# Questions for a Nanobody Facing NifW

The target is NifW from Vibrio, a protein associated with stabilizing and protecting nitrogenase. The sequence used here may be one domain of it.

Target sequence: MNDRQKQQISALSSAEDFCEYFGIEYSKILLQTKRIPLLRMYHYLLASMEKETEHSFTDYQKALRIAYRQIEKGNELAFNPSNCDGCSDCD

The site is a largely helical surface. Its greasy residues include Met41, Leu45, Ala63 and Ile66, joined by the aromatic Tyr44. Charged and polar neighbors such as Asp59, Arg69 and Gln70 surround them, and Met49 and Asn75 sit in loops.

The binder is a nanobody, a single antibody domain that reaches its target through three loops, CDR1 to CDR3. Its residues are numbered sequentially along the chain shown.

Starting binder: QVQLVESGGGLVQPRGSLRLSCAASGFIFEIARMSWYRQAPGKEREMVSTINPVGNSTNYSDSVKGRFTISRDNAKNTVYLHMNSLKPEDTAVYYCNARLPGSNPWGQGTQVTVSS

Predicted structure:
């Protein structure tokens, strides 16, 4: 992504802002009730992307679309430190 | 319950082709990093290929690069390994693996034998 796109993304603050920026159709009710699970899933997917490669707008968009689809299906990451990979509580 | 079931292994001639499949169930397939590993007799299990959930970015060991292709079908919860230009040194048990938060399941393996 170019520097302008990176600056635009850094200014986004809400789940709605992210969905609108990346062109993801969304339910306001779903985002109001599932905001935290959605953002946790989104950040997990962003962290799973290859770090040595510069990622495109499309890569960030796909990650958000996947996260939204999972939340829509009722799937969520566990909210438990013991479920984190490599965390001190797991070790 | 989490399952990974490999299929498509068998006996093939050198320079032949084979497609392995791994059917997944019991976890959120679309967010998993999927991998193929293999283990030849007397050798340690080694990574063959990986495919990431976002962008379907792929990685290959040097020994298979250009000959093998990993792919996934999220609608069918299935990951594939297309193997071309097979060599006797590709003979091994091939294992499917998934990596998720707090989970790293393995399949039972499928035998690939490349006869001389």
């Amino acid at each position: 992504m170019n520097d302008r796109q990176k600056q635009q993304i850094s200014a986004l603050s809400s789940a709605e802002d992210f969905c609108e920026y990346f062109g993801i159709e969304y339910s306001k009710i779903l985002l109001q009730t599932k905001r935290i699970p959605l953002l946790r899933m989104y950040h997990y997917l962003l962290a799973s992307m290859e770090k040595e490669t510069e990622h495109s707008f499309t890569d960030y968009q796909k990650a958000l679309r996947i996260a939204y689809r999972q939340i829509e299906k009722g799937n969520e990451l566990a909210f438990n430190p013991s479920n984190c990979d490599g965390c001190s509580d797991c070790d | 319950q989490v399952q990974l079931v490999e299929s498509g292994g068998g006996l093939v001639q050198p320079r032949g082709s084979l497609r392995l499949s791994c059917a997944a169930s019991g976890f959120i397939f679309e967010i998993a990093r999927m991998s193929w590993y293999r283990q030849a007799p007397g050798k340690e299990r080694e990574m063959v290929s990986t495919i990431n959930p976002v962008g379907n970015s792929t990685n290959y060991s040097d020994s298979v690069k250009g000959r093998f292709t990993i792919s996934r079908d999220n609608a069918k919860n299935t990951v594939y390994l297309h193997m071309n230009s097979l060599k006797p040194e590709d003979t091994a048990v091939y294992y499917c693996n998934a990596r998720l938060p707090g989970s790293n399941p393995w399949g039972q393996g499928t035998q690939v034998t490349v006869s001389s």

Every structure and every binding outcome below is a computed estimate, drawn from predicted interfaces; nothing has been measured in a laboratory. Each mutant is compared with the running best, and every substitution is in the binder.

## Pro101Asn

Q: Pro101 sits in CDR3. What happens when this rigid residue becomes polar asparagine?

A: Predicted affinity is about the same, and the running best stays as it is. Pro101 packs against the target's Tyr44. Asn101 keeps that contact and adds hydrogen bonds to Tyr44 and Ala78, while the binder's Ile31 loses its backbone hydrogen bond to Tyr44. The gains and the loss may roughly cancel.

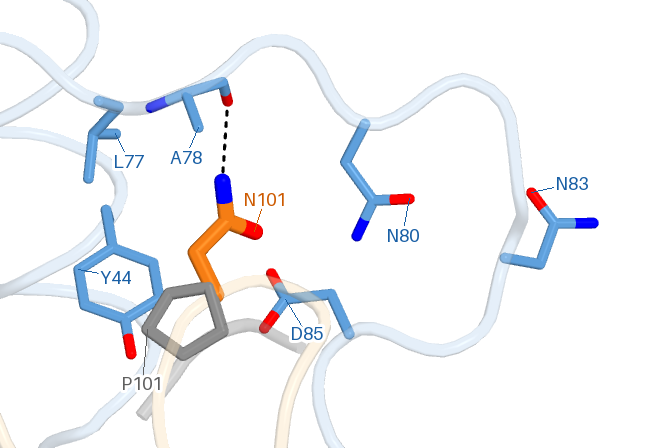
Pro101Asn near the target's Tyr44, Leu77 and Ala78, with the old side chain gray, the new one orange and target residues blue. These views use one predicted model apiece and draw its polar contacts as dashes; only those that persist from model to model count as bonds in the text.

## Pro53Lys

Q: Pro53 lies in CDR2. Can a long, positively charged lysine take its place?

A: Predicted affinity is far lower, so the substitution is dropped. Pro53 rests on the target's Leu45, but the model finds no binding pose for the mutant that can be trusted. A likely reason is that a charge is poorly suited to a spot beside greasy Leu45.

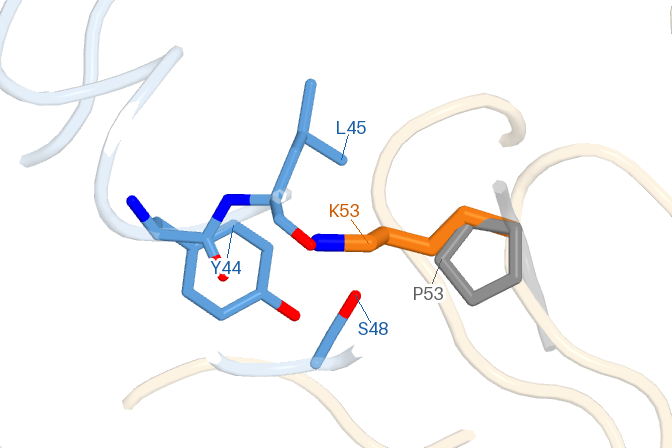
Pro53Lys laid onto the earlier design's pose, near the target's Tyr44, Leu45 and Ser48.

## Gly102Pro

Q: Next to Pro101 in CDR3 is Gly102, the smallest and most flexible residue. What does proline do here?

A: There is little to choose between the two in predicted affinity, and the running best is kept. Gly102 only grazes the target's Asn83, and Pro102 makes no lasting contact. The binder's Leu100 now packs on Tyr44, yet that brings no clear predicted benefit.

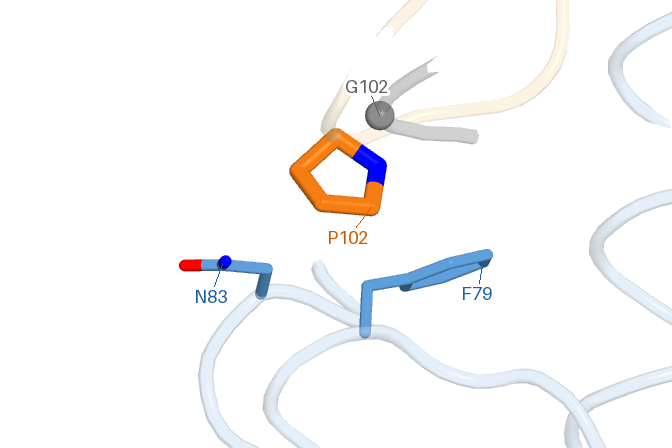
Gly102Pro near the target's Phe79 and Asn83.

## Glu30Leu

Q: Glu30 is a charged residue in CDR1. Would greasy leucine serve better?

A: No: predicted affinity drops by a large margin, and Glu30 stays. It packs on the target's Ile66 and Arg69, forms a salt bridge with Arg69 and hydrogen-bonds to Gln70. With Leu30 no reliable pose emerges. Leucine can offer neither the charge nor the hydrogen bond, which probably matters in such polar surroundings.

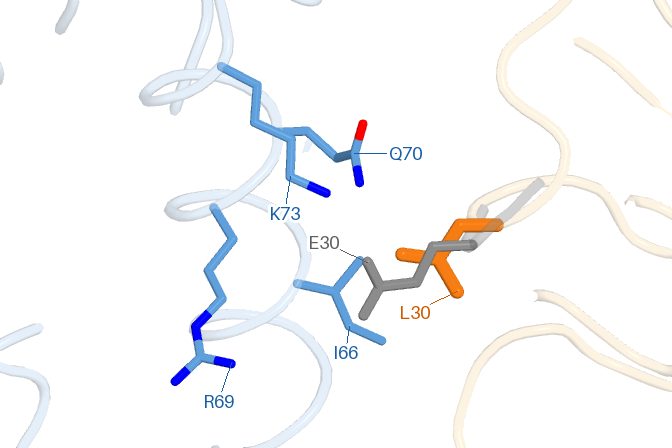
Glu30Leu near the target's Ile66, Arg69, Gln70 and Lys73.

## Pro53Ser

Q: Back in CDR2, what if Pro53 becomes serine, which is small and polar but uncharged?

A: Lower predicted affinity is the result, and the running best does not change. Ser53 makes only passing contact with Leu45, Ser48 and Ile66 of the target. The binder's Arg33 and Arg99 gain salt bridges with Glu50, but Ile31 loses its backbone hydrogen bond to Tyr44. Serine's smaller greasy surface may explain part of the decline.

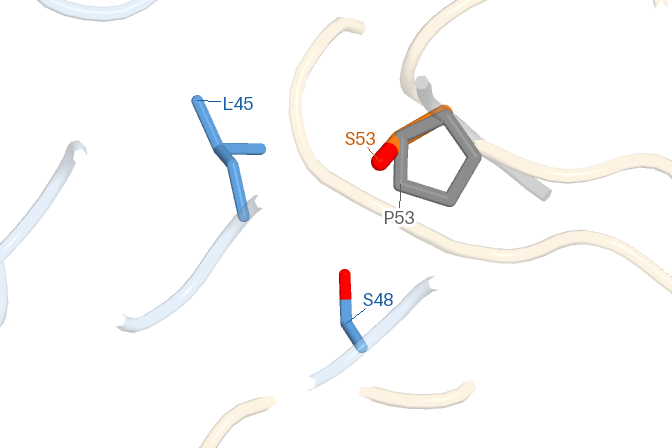
Pro53Ser near the target's Leu45 and Ser48.

## Pro101Phe

Q: Pro101 touches an aromatic residue, Tyr44. Does a large aromatic side chain improve on it?

A: The mutant comes out with lower predicted affinity and is set aside. Phe101 packs on both Tyr44 and Leu77 of the target, and the binder's Pro53 picks up Ser48. More contact does not mean better predicted binding here; phenylalanine's bulk may be hard to accommodate.

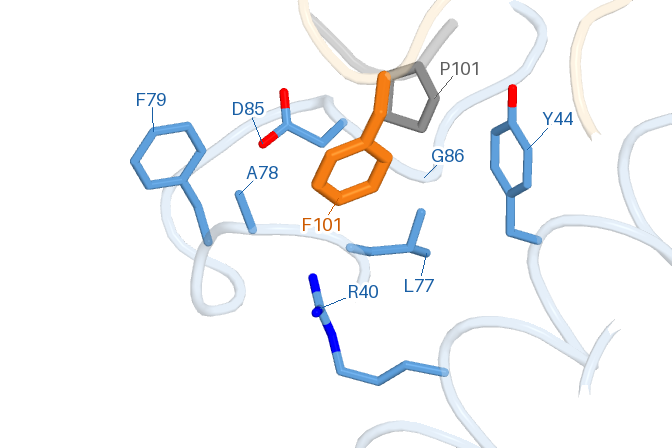
Pro101Phe near the target's Tyr44, Leu77, Ala78 and Phe79.

## Glu30Arg

Q: What if the charge at position 30 is reversed, from glutamate to arginine?

A: Predicted affinity is higher, and this mutant becomes the running best. Arg30 gives up the salt bridge with the target's Arg69 and packs on Ile66 and Gln70. Elsewhere in the binder, Arg33 gains a salt bridge with Glu50 and Val54 reaches Lys62 and Ile66, while Ile28 loses Gln70. Arginine's long chain can cover a greasy neighbor while its charge stays near polar ones, a plausible source of the gain.

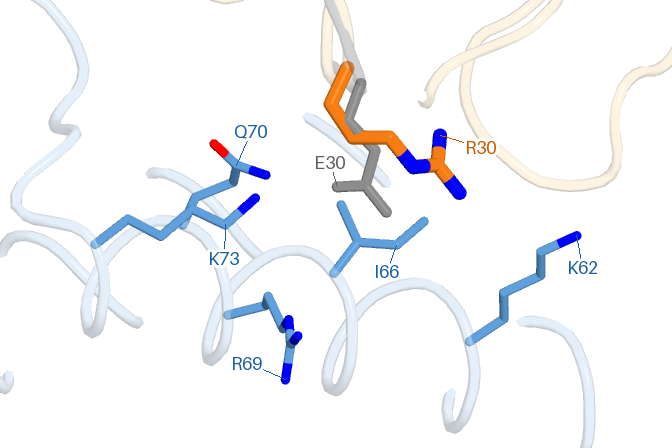
Glu30Arg near the target's Lys62, Ile66, Arg69 and Gln70.

## Gly55Leu

Q: Gly55 in CDR2 has no side chain. With Arg30 in place, does leucine help?

A: Predicted affinity hardly moves, and Gly55 remains. Glycine merely brushes the target's Lys62, whereas Leu55 packs on Met49. The binder's Asn52 also gains a hydrogen bond to Ser48, and Val54 one to Lys62 through its backbone. The contacts look richer, and they do not explain why the prediction stays level.

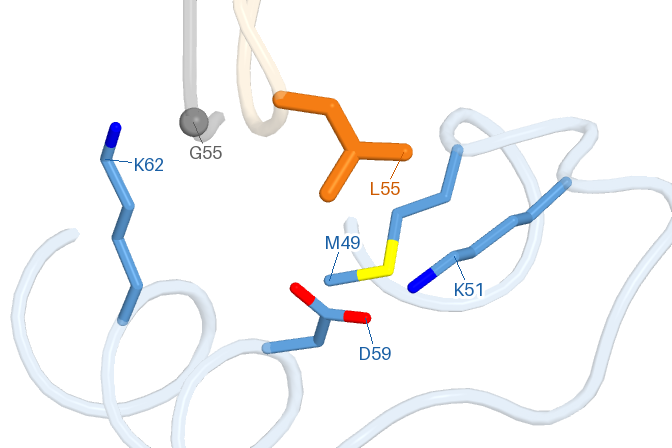
Gly55Leu near the target's Met49, Lys51, Asp59 and Lys62.

## Arg33His + Ser57Lys

Q: Two substitutions arrive together: Arg33 in CDR1 becomes histidine, and Ser57 in CDR2 becomes lysine. What does the pair do?

A: The pair earns a higher predicted affinity and is carried forward as the running best. Arg33 loses its salt bridge with the target's Glu50, and His33 packs on Ser48 instead. Ser57 had no steady contact; Lys57 packs on Met49. Meanwhile the binder's Ile31 loses Tyr44 and Leu45, and Val54 loses Ala63. Neither substitution is tested alone, so the credit cannot be divided.

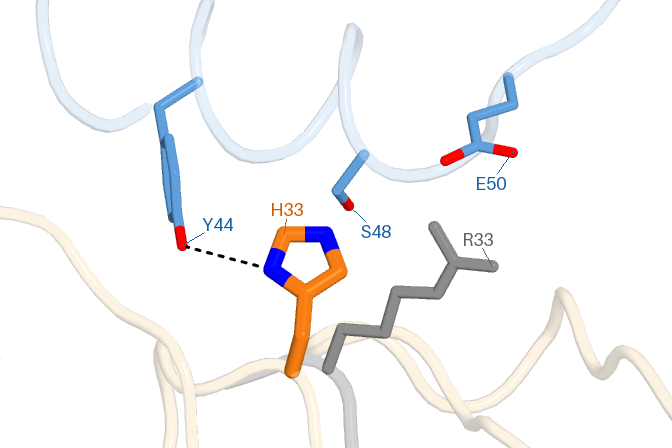
Arg33His, from the double mutant, near the target's Tyr44, Ser48 and Glu50.

## Pro101Phe, Asked Again

Q: The binder now carries Arg30, His33 and Lys57. Does phenylalanine at position 101 fare differently?

A: Predicted affinity is much lower, and Pro101 is retained. Proline packs on the target's Tyr44 and Leu77 in this background, while the mutant yields no dependable pose. Excess bulk remains a reasonable suspect.

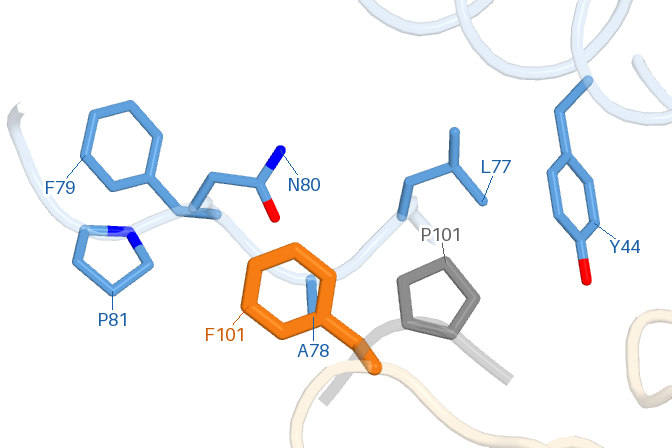
Pro101Phe laid onto the earlier design's pose, near the target's Tyr44, Leu77 and Ala78.

## Pro53Ser, Asked Again

Q: And serine at position 53, on this same background?

A: It brings a steep fall in predicted affinity, so the running best stands. Pro53 now packs on Tyr44, Leu45 and Ser48 of the target, and with Ser53 the model settles on no credible pose. Swapping a greasy ring for a small polar group probably weakens this patch.

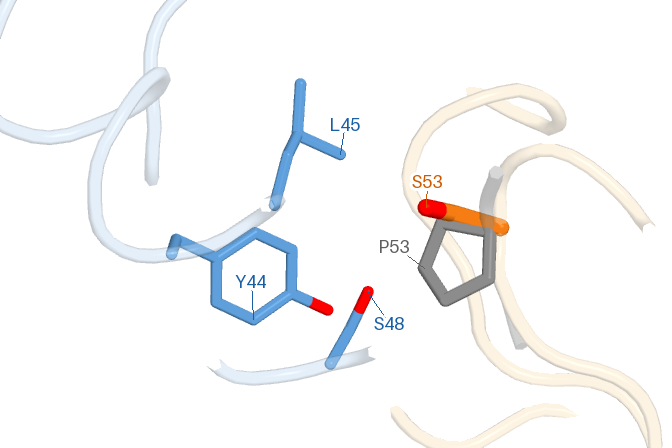
Pro53Ser laid onto the earlier design's pose, near the target's Tyr44, Leu45 and Ser48.

## Arg30Glu

Q: Suppose position 30 goes back to glutamate. Does the binder still need arginine there?

A: Predicted affinity is nearly unchanged, and the running best keeps Arg30. Glu30 recovers its salt bridge with the target's Arg69 and its hydrogen bond to Gln70, but gives up Ile66. Elsewhere, Val54 regains Ala63 yet loses Leu45 and Ile66, and Lys57 loses Met49. Either charged residue seems workable here, so arginine's earlier advantage may depend on the rest of the binder.

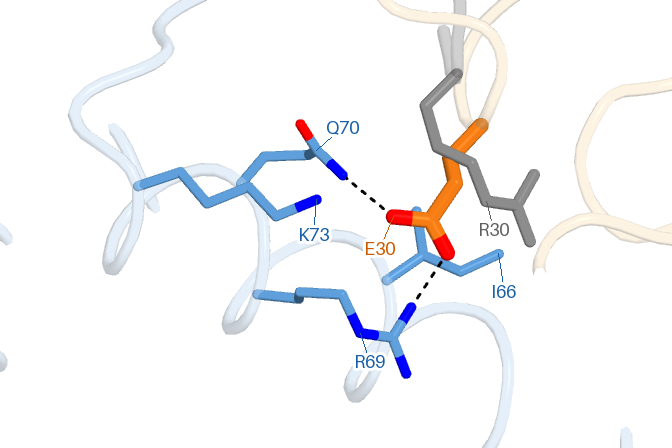
Arg30Glu near the target's Ile66, Arg69, Gln70 and Lys73.

## Pro53Thr

Q: Threonine is bulkier than serine and carries a methyl group. Is that enough at position 53?

A: Again predicted affinity is far lower, and proline stays. The contacts of Pro53 with Tyr44, Leu45 and Ser48 have no counterpart, because the mutant gives no convincing pose. Threonine's added polarity may suit this patch poorly.

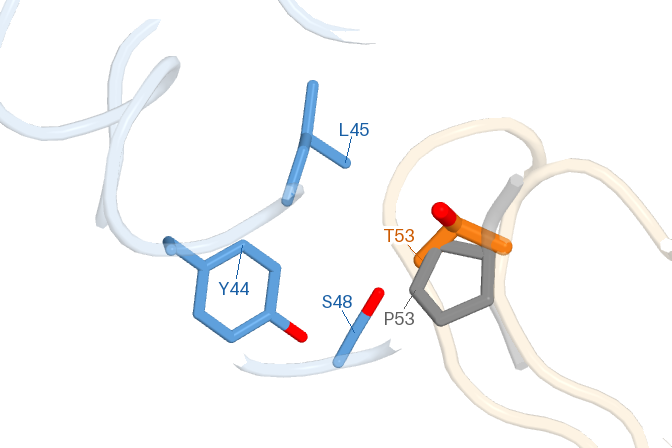
Pro53Thr laid onto the earlier design's pose, near the target's Tyr44, Leu45 and Ser48.

## Pro101Met

Q: Methionine is greasy like phenylalanine, but flexible and not aromatic. Can it replace Pro101?

A: The mutant has a much lower predicted affinity and is not kept. Pro101 packs on the target's Tyr44 and Leu77; with Met101 no pose is predicted with confidence. Since methionine is also larger than proline, size is again a possible cause.

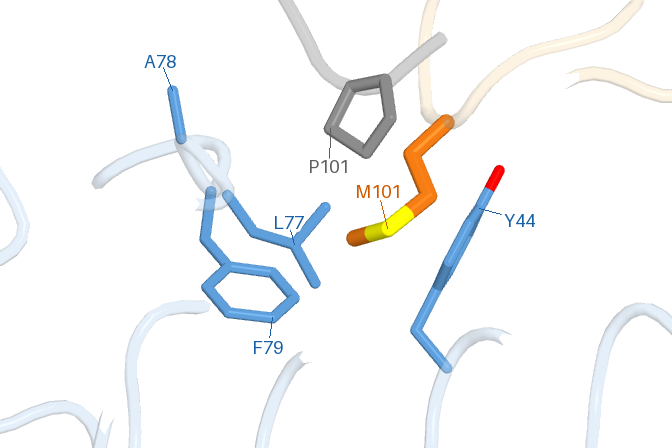
Pro101Met near the target's Tyr44, Leu77, Ala78 and Phe79.

## Gly55Leu, Asked Again

Q: Leucine returns at position 55, this time alongside His33 and Lys57. What changes?

A: Predicted affinity is higher, and the mutant becomes the running best. Gly55 has no steady contact, while Leu55 packs on the target's Met49 and Asp59. The binder's Ile31 regains Tyr44 and Leu45. There are costs: Pro53 loses Leu45, Val54 loses Lys62 and Ile66, and Arg30 sits near the like-charged Lys62. Leucine's added greasy surface against Met49 is a likely contributor.

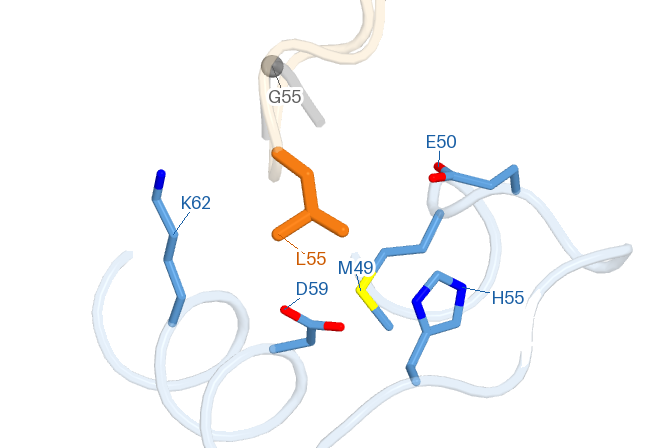
Gly55Leu near the target's Met49, Glu50, Asp59 and Lys62.

## Val54Gly

Q: Val54 is the CDR2 neighbor of Leu55. What if its side chain is removed altogether?

A: Predicted affinity falls sharply, and valine stays. Val54 packs on Leu45, Met49 and Ala63 of the target and hydrogen-bonds to Lys62 through its backbone. Gly54 keeps only that hydrogen bond. His33 gains one to Tyr44, while Arg30 loses Gln70. Losing valine's greasy side chain is the probable reason.

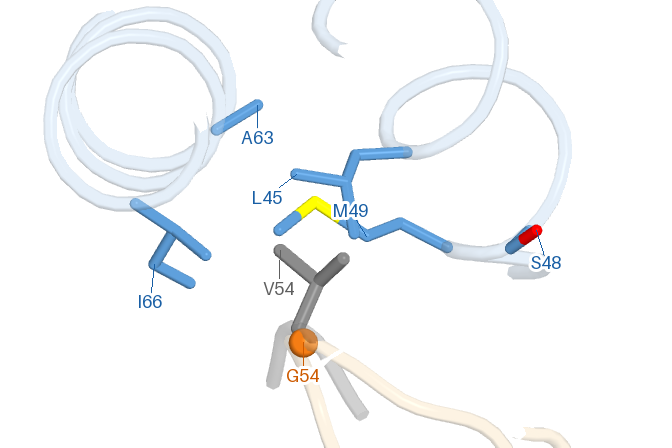
Val54Gly near the target's Leu45, Ser48, Met49 and Ala63.

## Met34Ile

Q: Met34 belongs to CDR1 but has no steady contact with the target. Is isoleucine, another greasy residue, a safe exchange?

A: Far from it: predicted affinity is much lower, and Met34 remains. Isoleucine makes no steady contact either, and the binder's Asn59 even gains a hydrogen bond to the target's Glu50. The contacts do not explain this result.

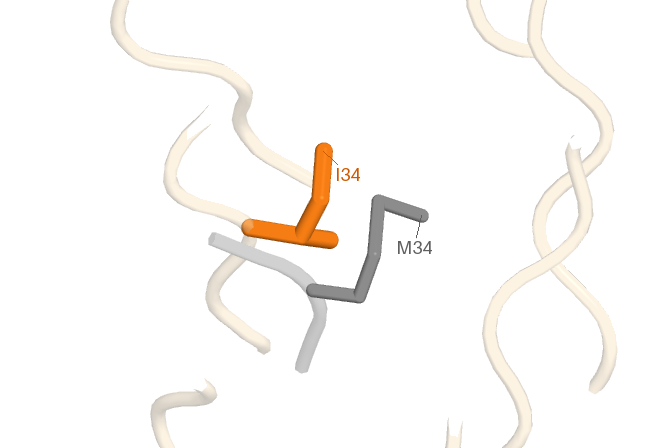
Met34Ile, with no target residue close enough to be drawn.

## The Overall Best

The best design is the starting binder with Glu30Arg + Arg33His + Ser57Lys + Gly55Leu. Its predicted affinity is far higher than the start's, and its modelled interface is confident.

Final binder: QVQLVESGGGLVQPRGSLRLSCAASGFIFRIAHMSWYRQAPGKEREMVSTINPVLNKTNYSDSVKGRFTISRDNAKNTVYLHMNSLKPEDTAVYYCNARLPGSNPWGQGTQVTVSS

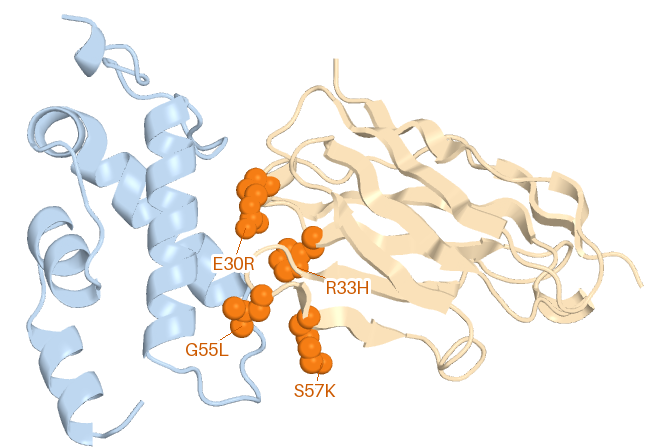
The whole final complex, with the target pale blue, the binder pale orange and the side chains that differ from the start shown as orange spheres.

## What This Target Wants from a Binder

The predictions favor a greasy center with polar and charged residues around it. Val54 supplies much of that center against Leu45, Met49 and Ala63, and removing its side chain is costly in the model. Ile31 also packs there in the final design, on Met41, Tyr44 and Leu45, though it is never substituted. Leucine at position 55 adds cover over Met49, but its predicted benefit appears only in the later background.

At position 30 the predictions favor a charged side chain over leucine. Arginine wins once and then merely ties with glutamate, so the preference between them is uncertain. Histidine at 33 and lysine at 57 are favored as a pair, with their separate shares unknown.

Proline is the safest choice at position 53, where lysine, serine and threonine all do worse. At 101, proline or the modestly sized asparagine is tolerated, though asparagine is tried only in the starting background; phenylalanine and methionine are best avoided. Met34 is also worth leaving alone: a residue without steady target contact can still matter to the prediction.